Designing a minibinder against a DUF3820 family protein

The target was a DUF3820 family protein from Pseudomonadota.

Target sequence: MSDIDPHGQTIDYGKHRGELFTRLPVSYLRWMINEKAPQWEIAKAEFERRGDTMPKVEISGHAIDRASLRVRKIWHETRGEDEGLYSWLQRMTLEAIEHGERLECGKIKYQGMKLAIGEGAEFPTLKTVMRIGGRGGKAKA

Starting binder sequence: SLDEFLRRLARYAAKKMPGVFEVEWEDDELIATDKKGNLYILNAKTGRYYISSSSLEEEFKRVVEEFIKEYLQ

The two are predicted to dock like this:
Amino acid sequence: MSDIDPHGQTIDYGKHRGELFTRLPVSYLRWMINEKAPQWEIAKAEFERRGDTMPKVEISGHAIDRASLRVRKIWHETRGEDEGLYSWLQRMTLEAIEHGERLECGKIKYQGMKLAIGEGAEFPTLKTVMRIGGRGGKAKA
Amino acid sequence: SLDEFLRRLARYAAKKMPGVFEVEWEDDELIATDKKGNLYILNAKTGRYYISSSSLEEEFKRVVEEFIKEYLQ
Repeated sequence: MSDIDPHGQTIDYGKHRGELFTRLPVSYLRWMINEKAPQWEIAKAEFERRGDTMPKVEISGHAIDRASLRVRKIWHETRGEDEGLYSWLQRMTLEAIEHGERLECGKIKYQGMKLAIGEGAEFPTLKTVMRIGGRGGKAKA
Repeated sequence: SLDEFLRRLARYAAKKMPGVFEVEWEDDELIATDKKGNLYILNAKTGRYYISSSSLEEEFKRVVEEFIKEYLQ
């Protein structure tokens, strides 16, 4: 648990400059925490104060790379305010686990994407993402 | 073409690897998935592998190399 008290503290930069941490959107707090942006420790304290927990999923570097190439349009169309690609993929992965269509191979269809989620060192990890209707194909054994 | 290469490689790998559930390709990548959901990925432009499990890693690499030798003939 953080020893930082977020009450009365304001963010010192960006589009929310001068705003109280206690009034920042949760998506912005998540972004600050995930990216280790300046003042991220205060954002974490506020996030925890609200009872929100950091998503317990990881996004592989490969998945970030593939998402930036394959699903950038979906990201822009469905992202929350100031939701970066990493934070958005965490949300999509958690939502896919809960609400997505599970395929026989173990991949999950969700929001026009096919997500490959596997085991990670500490948390479930998004290994890659594919776009439904993308250029490609498959062969079954 | 790259698409034709990947299509043929996917068919070959799916036939040669009984532990694989399916082999997909998209853009410049081949993506094999085993029956436990592990991934074996080849980027066909760079030659780099992205492997999530050692279970079929050596078999996947061997199958890819075997196909490439036959394709280049």

All structures and binding outcomes here were predicted by computer, and none was measured.

1. The first candidate changed valine 23 to isoleucine in the binder's first strand, where Val23 made a backbone hydrogen bond with the target's Ala139. It ranked worse than the starting design. That bond survived, but others disappeared, from binder Phe21 to target Ala141 and from binder Glu29 to target His62. The extra bulk may have nudged the surrounding strands.

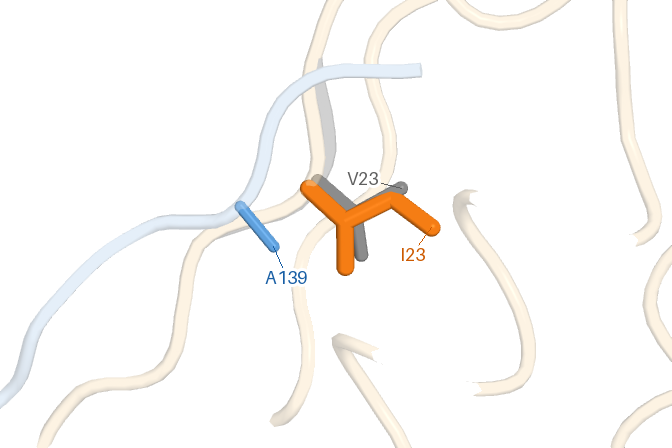
Valine 23 to isoleucine near target Ala139, with the old side chain gray, the new one orange and target residues blue. Only one of the repeated predictions is pictured each time, with dashes for its possible hydrogen bonds; the description keeps to bonds found in a majority of the models.

2. Alanine 10, in the binder's first helix, only grazed target Ala139 and was changed to tyrosine. Predicted binding was far weaker, and the complex could not be modelled reliably. A large ring may not fit where a methyl group had sat.

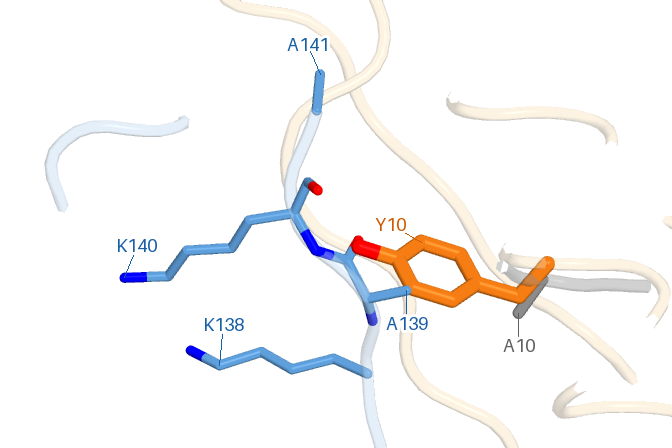
Alanine 10 to tyrosine, laid onto the earlier design's pose, with target Lys138 through Ala141.

3. The next edit was tryptophan 25 to threonine, in the first strand. Trp25 lay against target Gly136, Gly137 and Lys138, with a backbone hydrogen bond to Gly137. The candidate scored far below the starting design and had no dependable pose. Glycines leave the backbone exposed for a flat ring to cover, and threonine was probably too small for this.

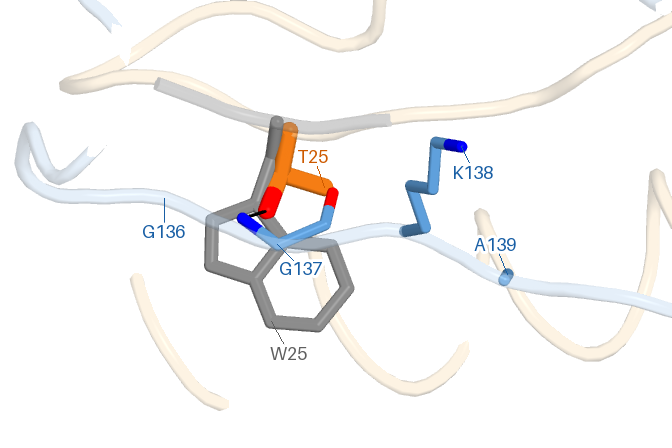
Tryptophan 25 to threonine beside target Gly136 through Ala139.

4. Aspartate 27, in a binder loop, formed a salt bridge with target Arg70 and a backbone hydrogen bond with Arg135. Changing it to glutamate made the modelled interaction weaker and left the pose uncertain. Since the charge was unchanged, the shorter reach of aspartate may have suited this loop.

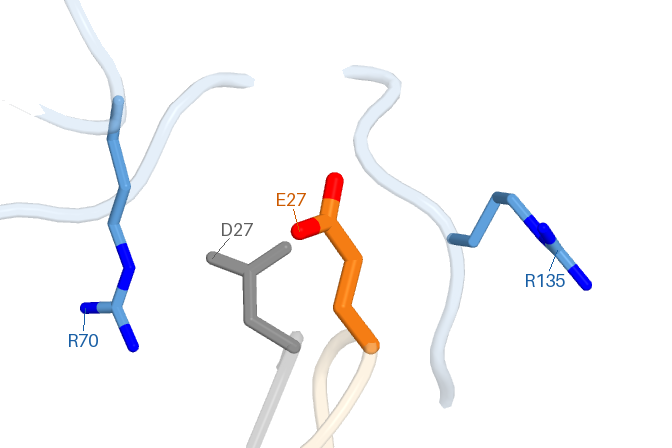
Aspartate 27 to glutamate with target Arg70 and Arg135.

5. This candidate changed leucine 39 to asparagine in the third strand, where Leu39 rested on target Ala116 and Lys127. It was a poorer predicted binder, without a trustworthy pose. Alanine and the hydrocarbon stem of lysine offer a nonpolar surface, which a polar amide would probably cover less well.

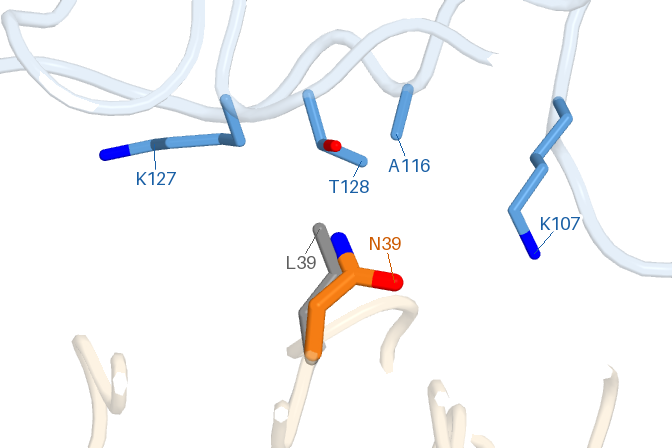
Leucine 39 to asparagine among target Lys107, Ala116, Lys127 and Thr128.

6. Phenylalanine 21, in the first strand, leaned on target Glu104 and Cys105 and shared a backbone hydrogen bond with Ala141. With methionine in its place, the candidate ranked worse, and its placement was doubtful. Methionine is also hydrophobic, so the loss suggested that the ring's rigid shape mattered.

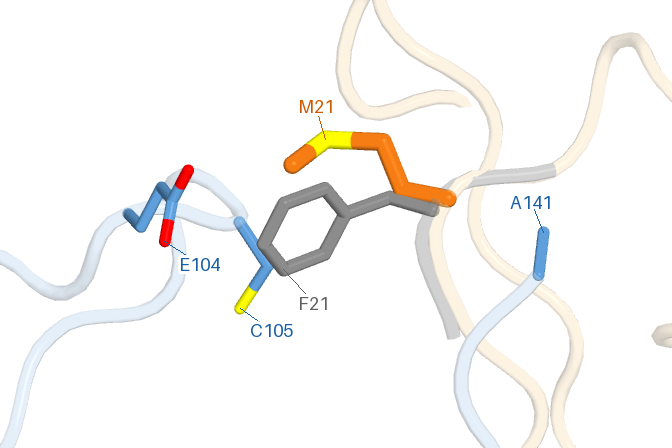
Phenylalanine 21 to methionine near target Glu104, Cys105 and Ala141.

7. The edit here was serine 52 to alanine, at a loop position that just brushed target Lys127. It scored below the starting design and gave no reliable pose. The edit removed only a hydroxyl, which may have helped shape the loop, though so faint a contact explained little.

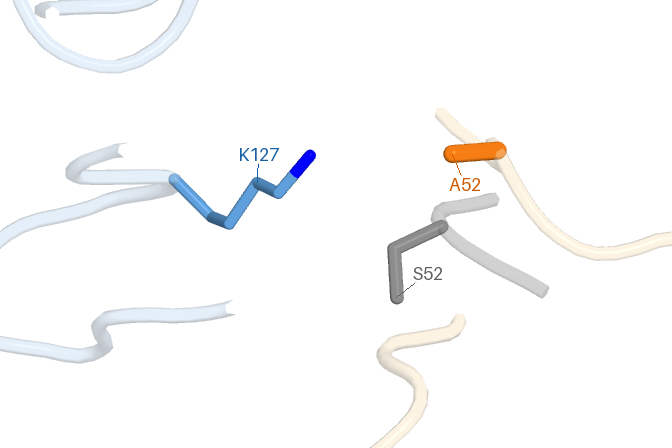
Serine 52 to alanine beside target Lys127.

8. Glutamate 22 was changed to arginine. From the first strand, Glu22 formed salt bridges with target Lys107 and Lys138 and touched Cys105 and Lys140. The modelled interaction became much weaker, with no credible pose. Reversing the charge among these lysines probably turned attraction into repulsion.

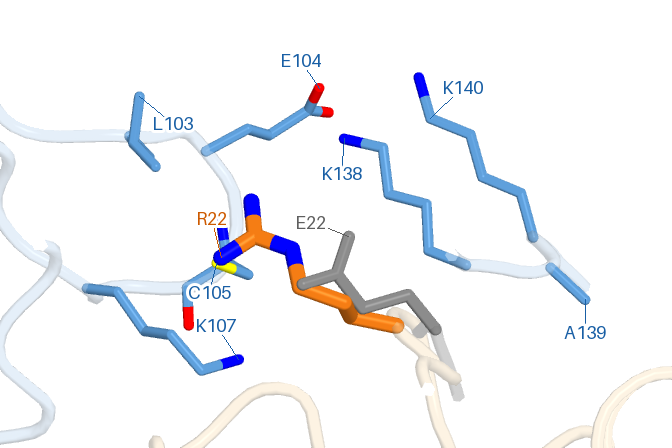
Glutamate 22 to arginine, laid onto the earlier design's pose, with target Cys105, Lys107, Lys138 and Lys140.

9. The next candidate changed glutamate 26 to glutamine, also in the first strand. Glu26 lay against target Arg70 and Met130 and formed a salt bridge with Arg70. The candidate scored far above the starting design and became the best design so far, so later candidates carried Gln26. The salt bridge was gone, but Gln26 stayed on Met130 and made a hydrogen bond to the backbone of Arg131, while binder Glu22 settled against target Lys138. A neutral amide can donate a hydrogen bond and is easier to bury than a carboxylate, which may explain the gain.

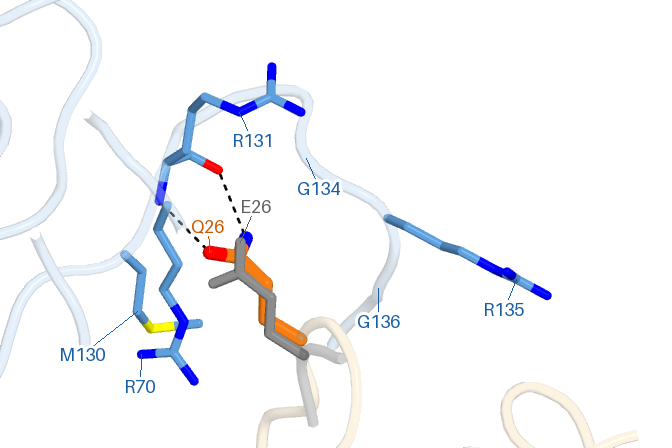
Glutamate 26 to glutamine with target Arg70, Met130 and Arg131.

10. Phenylalanine 21, which contacted target Glu104, Cys105 and Ala141, was changed to lysine. The candidate ranked far worse than the best design so far. Lys21 kept only the backbone bond to Ala141, and binder Glu22 lost its salt bridge with target Lys107. New contacts elsewhere, including binder Arg11 on target Ala139, did not compensate. As with methionine, a flexible chain seemed a poor substitute for the ring.

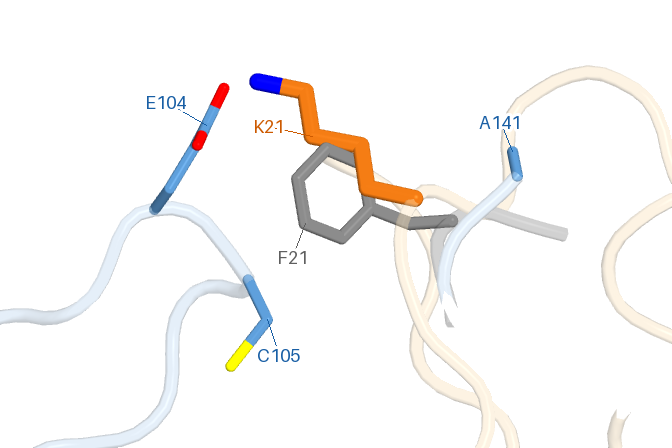
Phenylalanine 21 to lysine near target Glu104, Cys105 and Ala141.

11. This edit was tryptophan 25 to tyrosine, replacing the ring that covered target Gly136 through Lys138. Predicted binding was about the same, and Trp25 was retained. Tyr25 no longer touched Lys138 but kept both glycine contacts and the backbone bond, and binder Asp3 gained a salt bridge with target Arg135. Either aromatic ring apparently served on this flat stretch.

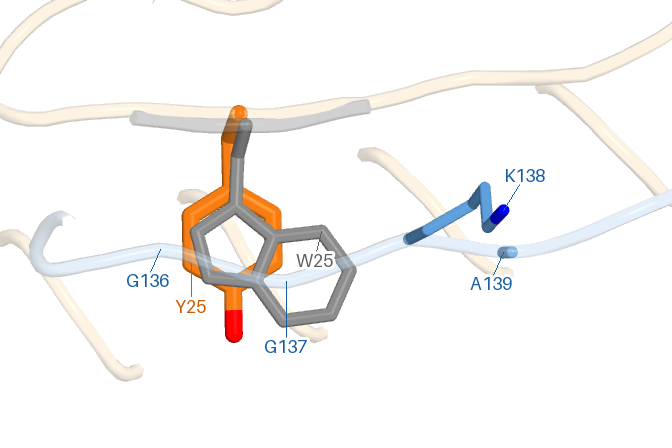
Tryptophan 25 to tyrosine beside target Gly136 through Ala139.

12. Serine 55, a loop residue with no lasting contact with the target, was changed to lysine. The candidate scored below the best design so far. Lys55 made no stable contact either, and binder Glu22 no longer nestled against target Lys138. The contacts offered no clear cause, although added positive charge may be unfavorable near so basic a site.

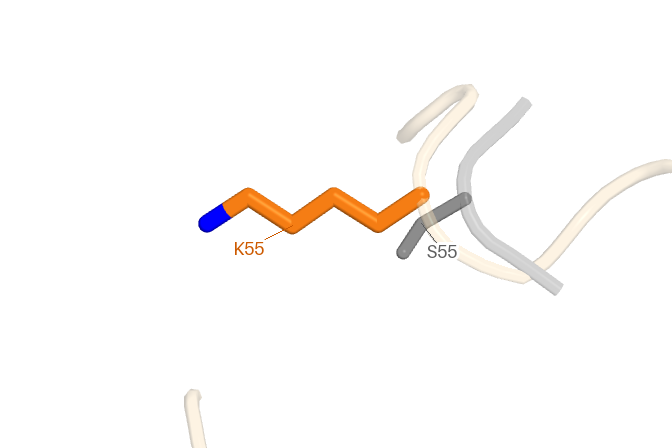
Serine 55 to lysine, with no target residue close enough to be drawn.

13. The candidate changed tryptophan 25 to glutamate, at the position facing target Gly136 through Lys138. It was a much poorer predicted binder. Glu25 had no persistent target contact and the binder shifted, losing the Phe21 backbone bond to target Ala141 and the Glu22 salt bridge to target Lys107, while binder Thr33 and Leu39 found new contacts. The ring had probably helped hold the whole first strand in place.

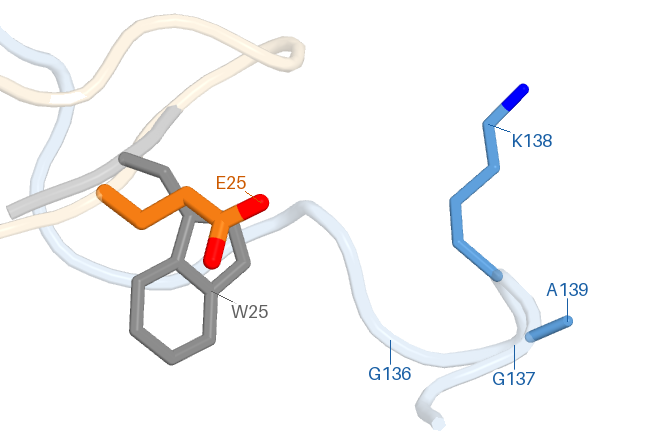
Tryptophan 25 to glutamate beside target Gly136 through Ala139.

14. Another edit at the site over the target's glycines was tryptophan 25 to aspartate. Predicted binding was far weaker, and no pose could be trusted. Together with threonine and glutamate, this suggested that a polar side chain could not stand in for an aromatic face, even with target Lys138 nearby to attract an acid.

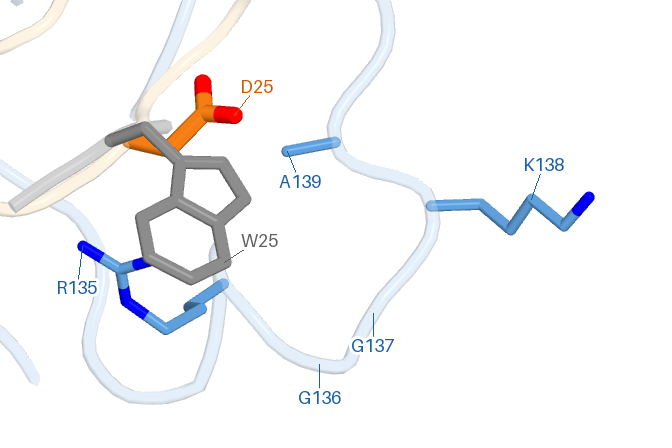
Tryptophan 25 to aspartate beside target Arg135 through Ala139.

15. Phenylalanine 21 to tyrosine added a hydroxyl to the ring lying on target Glu104 and Cys105. The modelled interaction got weaker. Tyr21 kept those contacts and made a hydrogen bond to Glu104, but the backbone bond to Ala141 was absent. A ring alone was evidently not enough, and the hydroxyl may have drawn it into a less favorable position.

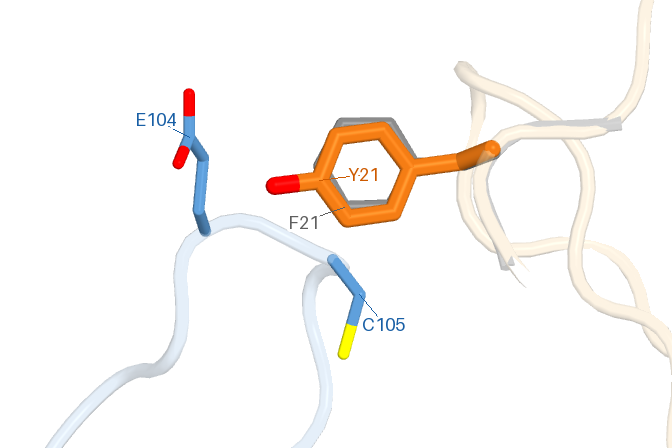
Phenylalanine 21 to tyrosine with target Glu104 and Cys105.

16. Valine 20, in the loop before the first strand, lightly touched target Ala141 and was changed to isoleucine. The candidate ranked worse than the best design so far. Ile20 made the same marginal contact, so the interface did not account for the decline.

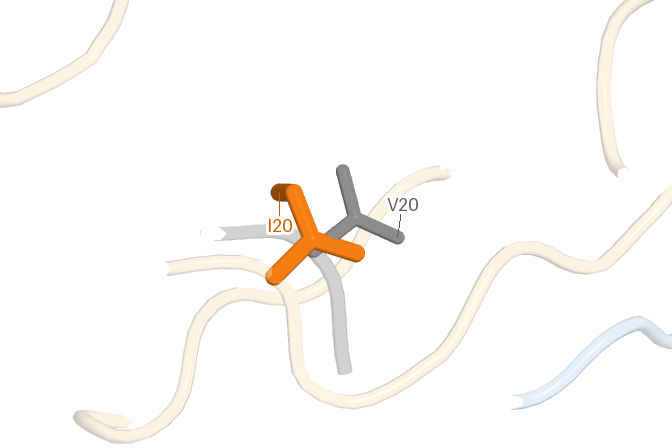
Valine 20 to isoleucine, with no target residue close enough to be drawn.

17. This candidate changed serine 52 to threonine. In the best design so far, this loop serine had no consistent contact with the target. Predicted binding was far stronger, and the edit was kept. Thr52 sat against target Lys127. Threonine retains the hydroxyl that alanine lacked and adds a methyl group, which probably met the lysine's hydrocarbon stem and may have stiffened the loop.

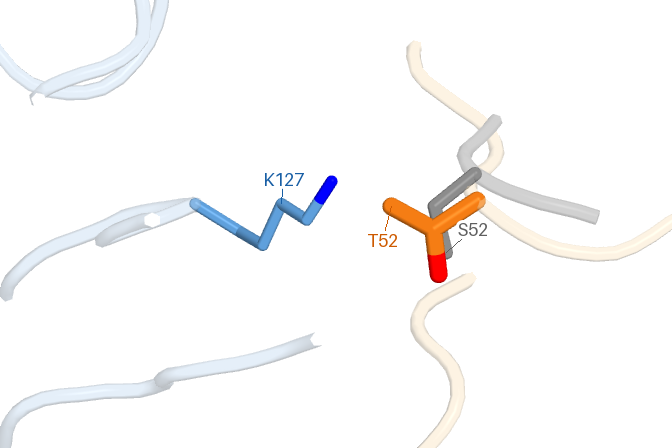
Serine 52 to threonine beside target Lys127.

The best design overall combined glutamate 26 to glutamine with serine 52 to threonine. It ranked far better than the starting design, and its interface was predicted with confidence.

Final binder sequence: SLDEFLRRLARYAAKKMPGVFEVEWQDDELIATDKKGNLYILNAKTGRYYITSSSLEEEFKRVVEEFIKEYLQ

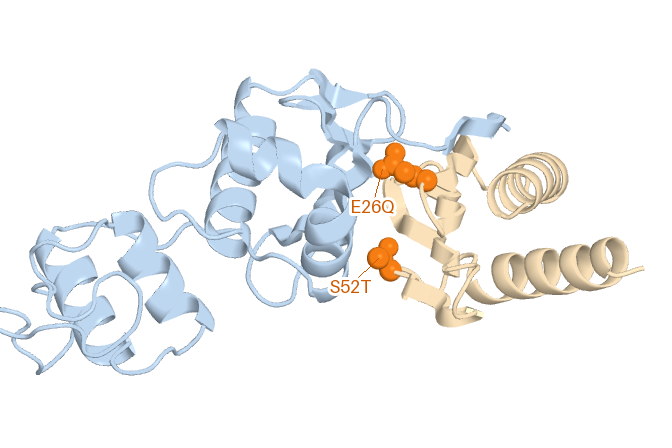
The final complex, with the target pale blue, the binder pale orange and the side chains that differ from the start as orange spheres.

The predictions favored a binder whose first strand and following loop paired with the target's backbone, through Val23 to Ala139, Trp25 to Gly137 and Asp27 to Arg135. Binder position 25 needed an aromatic ring, tryptophan or tyrosine, over target Gly136 and Gly137. Position 21 did best with phenylalanine against target Glu104 and Cys105.

Acidic binder residues met the target's basic surface: Glu22 at Lys107 and Lys138, and the short Asp27 at Arg70. Binder Glu24 and Glu29 also made salt bridges, with Lys107 and Lys114 and with Arg66 and Arg70 respectively, but were never varied. Position 26, beside target Met130 and Arg131, favored neutral glutamine despite the lost salt bridge. Around target Lys127, the predictions preferred hydrophobic leucine at binder position 39 and threonine at 52.

The predictions argued against extra bulk at binder positions 10, 20, 23 and 27, positive charge at 21, 22 and 55, a nonaromatic polar residue at 25, asparagine at 39 and loss of the hydroxyl at 52.